The target was adenylyl-sulfate kinase from Bacteroidota.

Target sequence: MIIQLTGMSGAGKTSLSISTKKVLQEKGIKVEVLDADDYRQNVFKELGYTKEDRNDNIRRLAFVANKFSQQGIVAIICAINPYDAIRNELLEKYSEMYTVYVQCDLETLTQRDTKGLYHKAMLPDGHQDKIYNLTGVNDPFEVPQVCHLTIETNKETLHESTQRLAQFIQSKANN

Starting binder: QERKSFEGRDLPVEQYYSLRSAGAIGLRILARYLPPDDDISRAFREALDAGDLDRALELLDRR

Predicted complex (target, then binder):
């Protein structure tokens, strides 16, 4: 089984993925989290943040995730994954893939700003600290048209969101 | 630009090598989930240690 997450930076995808892995492993379900930022920072330093680079990163992670899935390991692709065309391409290619939308509104994300990225993205043009590639501010984020589960992290605790994702994964593993 | 086929994809050469690097790292993590005494799993780990990604993928498909 492959879970492809999608959601804006700071929506809680990483915390949700780690917490869900822990809960499922306590129940004897093998889970691996494939974190797109870890791969980009440590393995694929040549990939930037163009649409093509973001799509290529997701395709690479889905290839690896499918190998885990074939061995009975739940693979969670933890990425912003902002483009709907690539999500649908992968759903068509991999029969046991599900899209989970980790939704949080831009106002809440900007207020929380846990990584300081939203404030940097909103700096004036030419500011030395301004970033130009934050998805949902500087770059597009496309709401998924095909979505098997939506988790609204601005309306739920991490524990509530974890239980919803874990129950979804368990329900699909049973058929 | 030169193109190469990998896993049913026709890729530019740099994407081909980049995808293979991702596969090699991901499959080493996958190896941690496989039984230590299984003959196919042992051969799989040996292929990864030798840098033979094509052999490792073939062995994994046989499990």
């Amino acid at each position: 089984m492959i879970i492809q997450l999608t959601g804006m930076s700071g929506a809680g995808k990483t915390s949700l993925s780690i917490s869900t892995k822990k809960v499922l492993q306590e129940k004897g379900i093998k889970v691996e989290v494939l974190d797109a930022d870890d791969y980009r920072q440590n393995v694929f330093k040549e990939l930037g943040y163009t649409k093509e680079d973001r799509n290529d990163n997701i395709r690479r992670l889905a290839f690896v995730a499918n190998k885990f899935s074939q061995q009975g390991i739940v693979a969670i692709i933890c990425a912003i994954n902002p483009y709907d065309a690539i999500r649908n391409e992968l759903l068509e290619k991999y029969s046991e893939m599900y899209t989970v939308y980790v939704q949080c509104d831009l106002e809440t994300l900007t207020q929380r700003d846990t990584k300081g990225l939203y404030h940097k993205a909103m700096l004036p043009d030419g500011h030395q600290d301004k970033i130009y590639n934050l998805t949902g501010v500087n770059d597009p984020f496309e709401v998924p048209q095909v979505c098997h589960l939506t988790i609204e992290t601005n309306k739920e605790t991490l524990h509530e969101s974890t239980q919803r994702l874990a129950q979804f994964i368990q329900s699909k593993a049973n058929n | 630009q030169e193109r190469k086929s990998f896993e049913g994809r026709d890729l530019p050469v740099e994407q081909y090598y980049s995808l293979r690097s991702a596969g090699a790292i991901g499959l080493r993590i996958l190896a941690r989930y496989l039984p230590p005494d299984d003959d196919i799993s042992r051969a799989f780990r040996e292929a990864l240690d030798a840098g033979d990604l094509d052999r490792a993928l073939e062995l994994l498909d046989r499990r």

All structures and changes in binding described here were computed, and none was measured.

## Leucine 19 to glutamine

The mutant with binder leucine 19 changed to glutamine was predicted to bind less avidly than the starting design, which remained the template. Leu19, in the first helix, had rested against the target's Arg60 and Phe63. The mutant could not be placed reliably, possibly because a polar amide suited that partly nonpolar surface poorly.

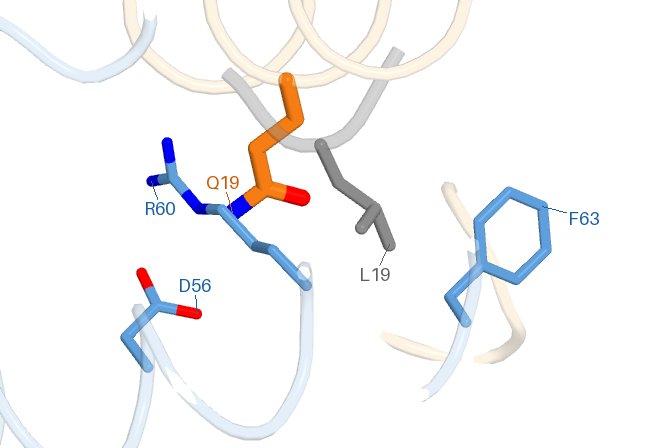
Leucine 19 to glutamine, with the old side chain in gray, the new one in orange and target Asp56, Arg60 and Phe63 in blue. Only one of the repeated predictions is pictured each time, with dashes for its possible hydrogen bonds; the text follows the consensus of the predictions, so the two can differ.

## Phenylalanine 6 to methionine

Given the swap of phenylalanine 6 to methionine, the binder was expected to fall short of the template. Phe6, on the first strand, had met the ring of target Phe63, whereas Met6 yielded no dependable complex. Methionine is also hydrophobic, so the rigid aromatic shape may have mattered.

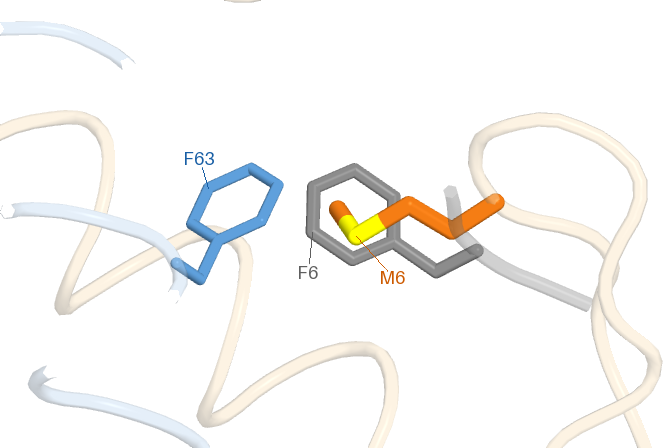
Phenylalanine 6 to methionine, beside target Phe63.

## Leucine 57 to tyrosine

The leucine 57 to tyrosine mutant bound worse, according to the prediction. Leu57, in the binder's third helix, had lain against target Lys67. With tyrosine the binding arrangement became uncertain, perhaps for lack of room for the ring.

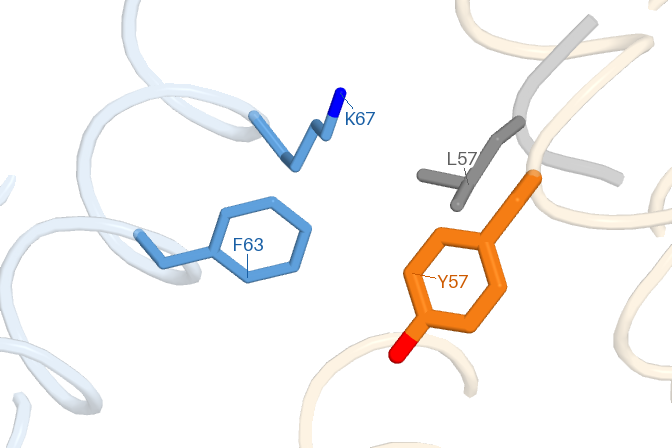
Leucine 57 to tyrosine, with target Phe63 and Lys67.

## Leucine 27 to tyrosine

As for leucine 27 to tyrosine, the binder ended up with far weaker predicted binding. Leu27 had also contacted target Lys67, from the first helix, and again no trustworthy complex emerged. Both results suggested that leucine fitted around this lysine better than a bulkier, hydroxyl-tipped ring.

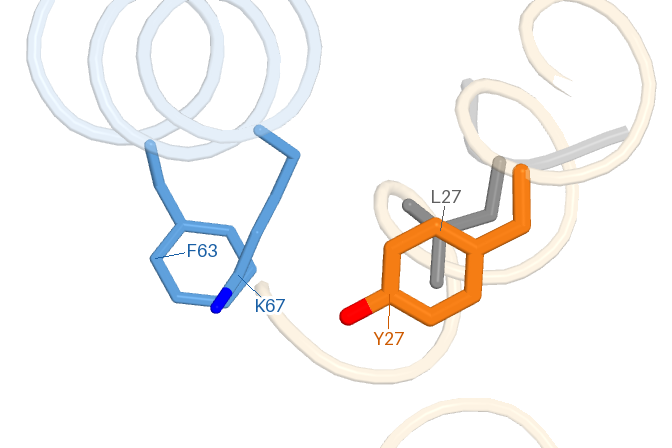
Leucine 27 to tyrosine, with target Phe63 and Lys67.

## Glycine 23 to valine

The glycine 23 to valine mutant was predicted to bind far more avidly than the template. Gly23, in the binder's first helix, had only grazed target Phe63 and Val64, whereas valine packed against Phe63. It probably filled a hydrophobic gap, and replacing glycine may also have steadied the helix.

Elsewhere, binder Glu7 lost its salt bridge to target Lys67, binder Leu19 left target Phe63, and binder Arg9 no longer sat near the like charge of target Lys93. This mutant became the template.

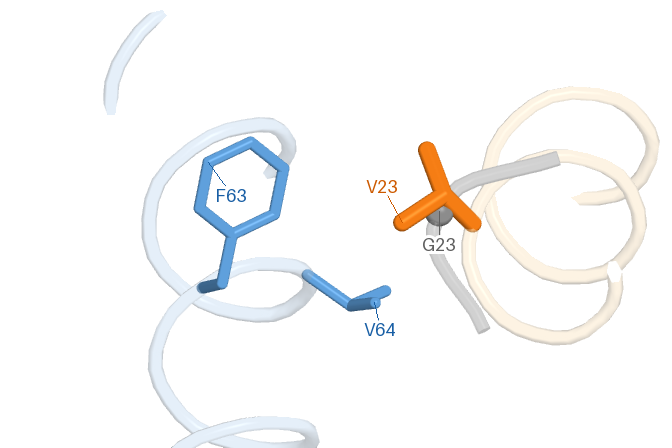
Glycine 23 to valine, with target Phe63 and Val64.

## Serine 21 to asparagine

With serine 21 changed to asparagine, the binder was expected to roughly equal the template. Ser21, in the first helix, had merely brushed target Val43, and asparagine found no consistent partner. The position seemed peripheral, and serine stayed.

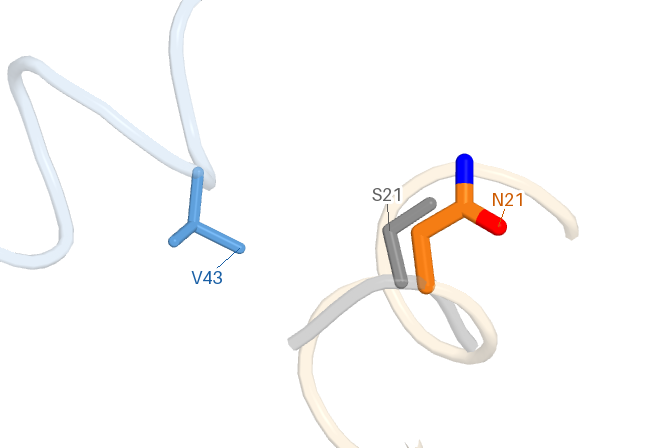
Serine 21 to asparagine, near target Val43.

## Leucine 60 to lysine

The leucine 60 to lysine mutant bound far worse in the computation. Binder Leu60, in the third helix, had packed against target Lys67 and Gln71, with a backbone hydrogen bond to the latter. The mutant had no reliable placement, plausibly because a positive charge had replaced a hydrophobic contact beside a target lysine.

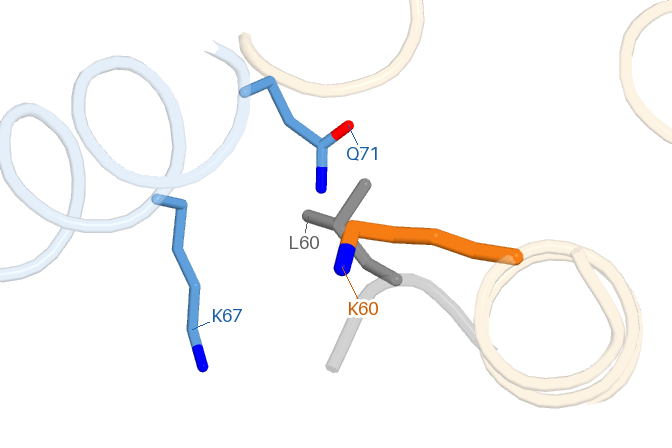
Leucine 60 to lysine, with target Lys67 and Gln71.

## Glutamate 7 to proline

Changing glutamate 7 to proline left the binder with weaker predicted binding. Both residues contacted target Phe63 from the same loop, so the contacts did not explain the decline. Proline may have constrained the backbone unfavorably.

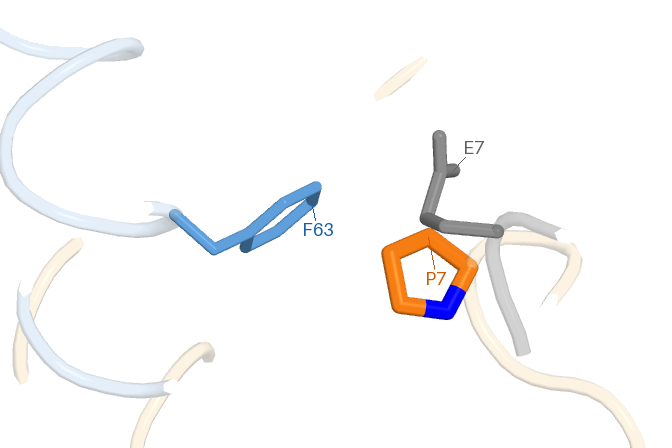
Glutamate 7 to proline, beside target Phe63.

## Alanine 22 to leucine

The alanine 22 to leucine mutant was predicted to bind about as well as the template. Ala22, in the binder's first helix, had touched target Tyr39, Val43 and Phe44. Leucine gave up Val43 and added target Arg60 and Val64, but binder Leu27 lost target Lys67 and binder Tyr33 lost target Phe68. Gains and losses may have cancelled, and the swap was not kept.

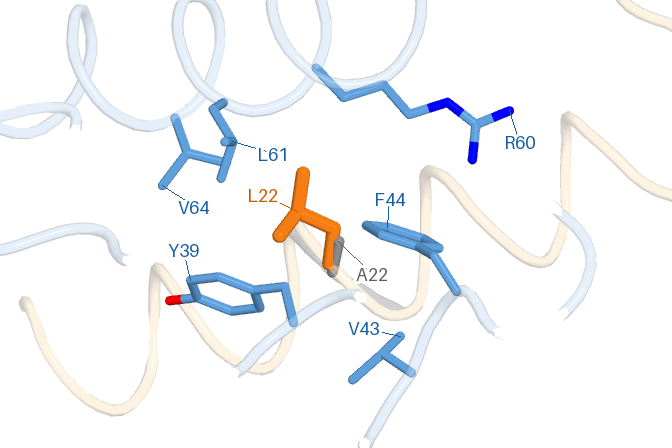
Alanine 22 to leucine, with target Tyr39, Val43, Phe44, Arg60, Leu61 and Val64.

## Arginine 9 to histidine

Given arginine 9 to histidine, the mutant was expected to roughly match the template. Arg9, on the binder's second strand, had formed a salt bridge with target Asp56 while lying near the positive target Arg59. Histidine only skimmed target Lys93, and binder Phe6 lost contact with target Phe63. Shedding an attraction and a repulsion together may have evened out, and the template was unchanged.

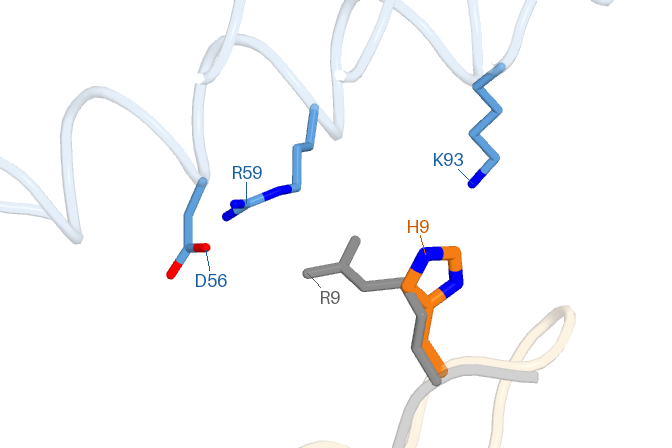
Arginine 9 to histidine, with target Asp56, Arg59 and Lys93.

## Isoleucine 25 to leucine

The isoleucine 25 to leucine mutant and the template bound about equally, as modelled. This side chain in the binder's first helix shifted from target Val43 to target Tyr39, apparently trading one hydrophobic contact for a comparable one. Isoleucine was retained.

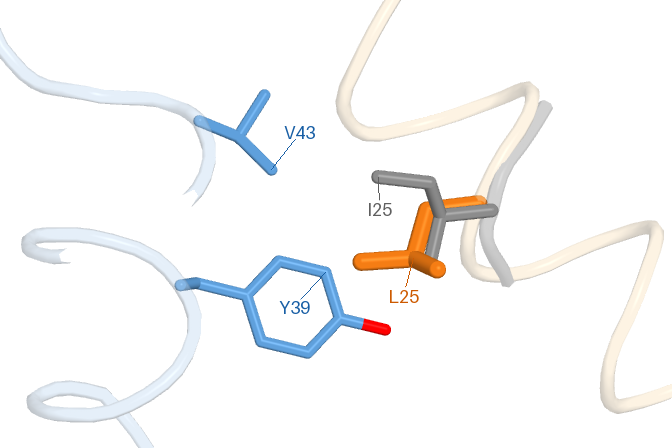
Isoleucine 25 to leucine, with target Tyr39 and Val43.

## Leucine 60 to glycine

As for leucine 60 to glycine, predicted binding ended up far worse. The swap removed the binder side chain that had lain against target Lys67 and Gln71, and no convincing complex remained. Since lysine had also fared badly here, the loss of leucine's packing was a likelier common cause than charge alone.

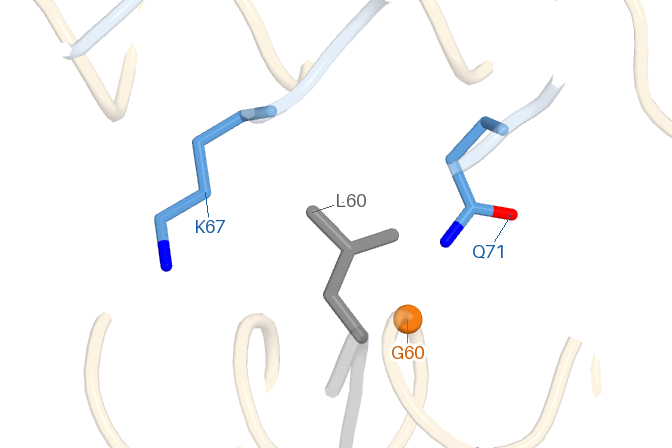
Leucine 60 to glycine, with target Lys67 and Gln71.

## Alanine 22 to arginine

The alanine 22 to arginine mutant was predicted to bind more avidly than the template. Alanine's packing with target Tyr39, Val43 and Phe44 gave way to glancing contacts with target Tyr39 and Asn57, which hardly explained the gain.

The benefit may have been indirect: binder Arg9 gained a salt bridge to target Glu52 and binder Val23 reached target Val64, although binder Ile25 lost target Val43. This mutant, which still carried Val23, became the template.

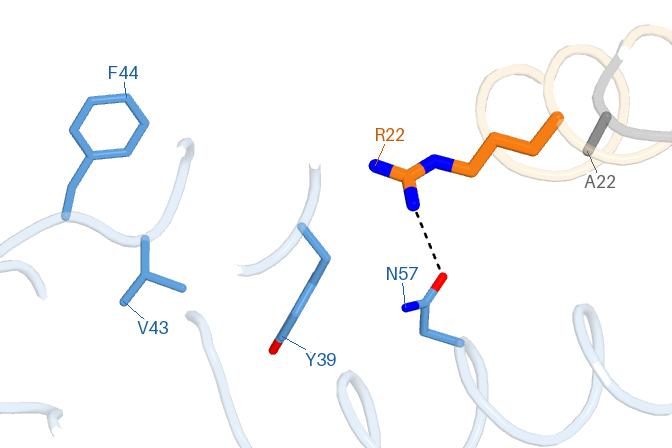
Alanine 22 to arginine, with target Tyr39, Val43, Phe44 and Asn57.

## Arginine 9 to histidine, alongside Arg22

With arginine 9 changed to histidine in this new background, the binder was expected to surpass the template. Arg9 had formed salt bridges with target Glu52 and Asp56 but pressed against the like-charged target Arg59. Histidine gave up the bridges, kept the packing and hydrogen-bonded to Arg59.

A mostly neutral ring able to accept a hydrogen bond plausibly suited that arginine better. The same swap had earlier brought neither this bond nor a gain, so its value appeared to depend on binder Arg22. His9 joined the template.

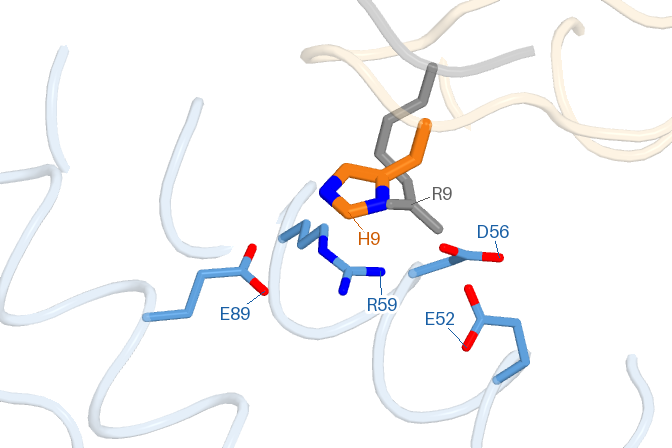
Arginine 9 to histidine, with target Glu52, Asp56, Arg59 and Glu89.

## Aspartate 61 to arginine

The aspartate 61 to arginine mutant bound far worse, by prediction. Asp61, in the binder's third helix, had made a salt bridge with target Lys67. Arginine instead lay against target Phe63, and the whole binder sat differently. Reversing the charge probably turned an anchoring attraction into repulsion.

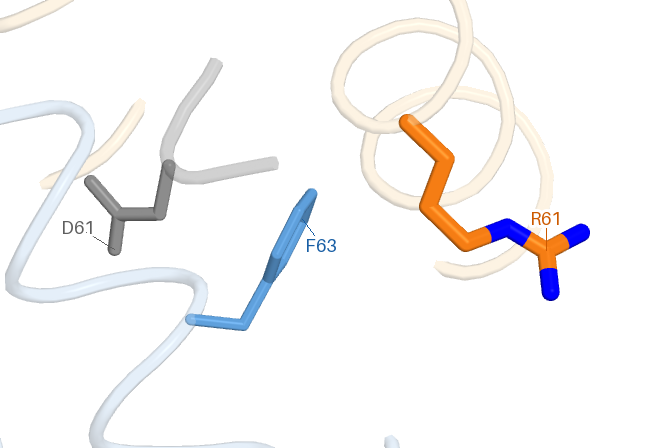
Aspartate 61 to arginine near target Phe63, with the old binder superimposed on the new pose.

## Histidine 9 to tryptophan

After the swap of histidine 9 to tryptophan, the binder ended up with weaker computed binding. Tryptophan packed against target Arg59 and Phe63 but lacked histidine's hydrogen bond. Binder Arg63 gained packing with target Gln71, while binder Phe6 and Val23 lost target Arg60, and binder Glu7 lost a salt bridge to target Lys93. The larger ring may have displaced its neighbors, and histidine stayed.

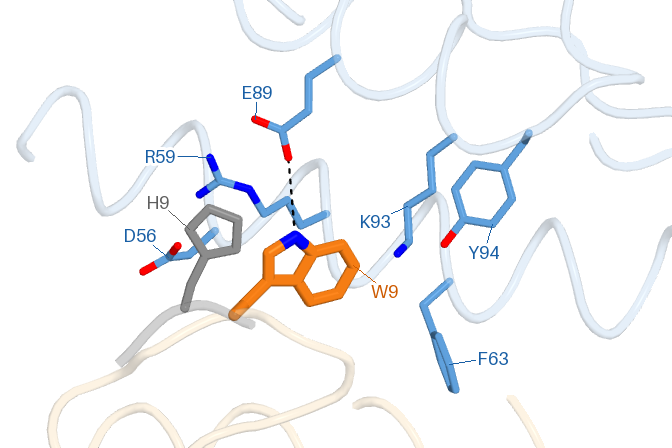
Histidine 9 to tryptophan, with target Asp56, Arg59, Phe63, Glu89, Lys93 and Tyr94.

## The final template and what the predictions favored

The best design combined glycine 23 to valine, alanine 22 to arginine and arginine 9 to histidine. It was predicted to bind far better than the start, through a confidently modelled interface.

Final binder: QERKSFEGHDLPVEQYYSLRSRVAIGLRILARYLPPDDDISRAFREALDAGDLDRALELLDRR

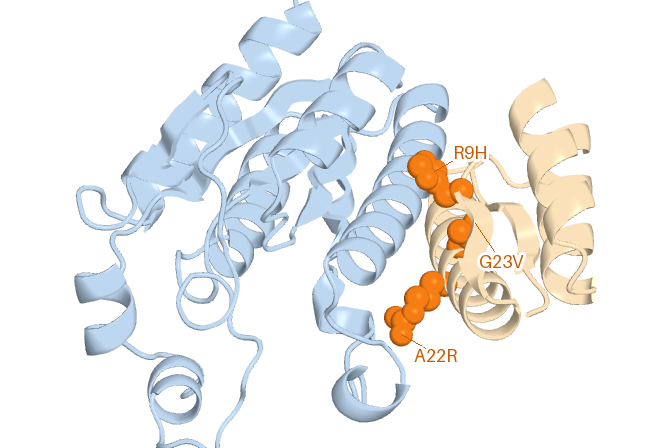
The final complex, with the target in pale blue, the binder in pale orange and the side chains that differ from the start as orange spheres.

The predictions favored a hydrophobic binder face over target Arg60, Phe63, Val64, Lys67 and Gln71. On the binder, that meant valine rather than glycine at 23, phenylalanine at 6, and leucines at 19, 27, 57 and 60. Binder Ile29, Leu30 and Tyr33 extended the face across target Phe68, with the tyrosine hydrogen-bonding to target Glu32 and the Val31 backbone, though these positions were never varied.

Around that face, the predictions preferred an acidic binder residue at 61 for target Lys67, and histidine at 9 for target Arg59, provided arginine occupied binder position 22. That arginine finally rested against target Arg60 despite their like charges, so its benefit remained unexplained. Binder positions 21 and 25 tolerated conservative swaps.

The binder changes to avoid, on these predictions, were glutamine at 19, lysine or glycine at 60, tyrosine at 27 or 57, methionine at 6, proline at 7, tryptophan at 9 and a reversed charge at 61.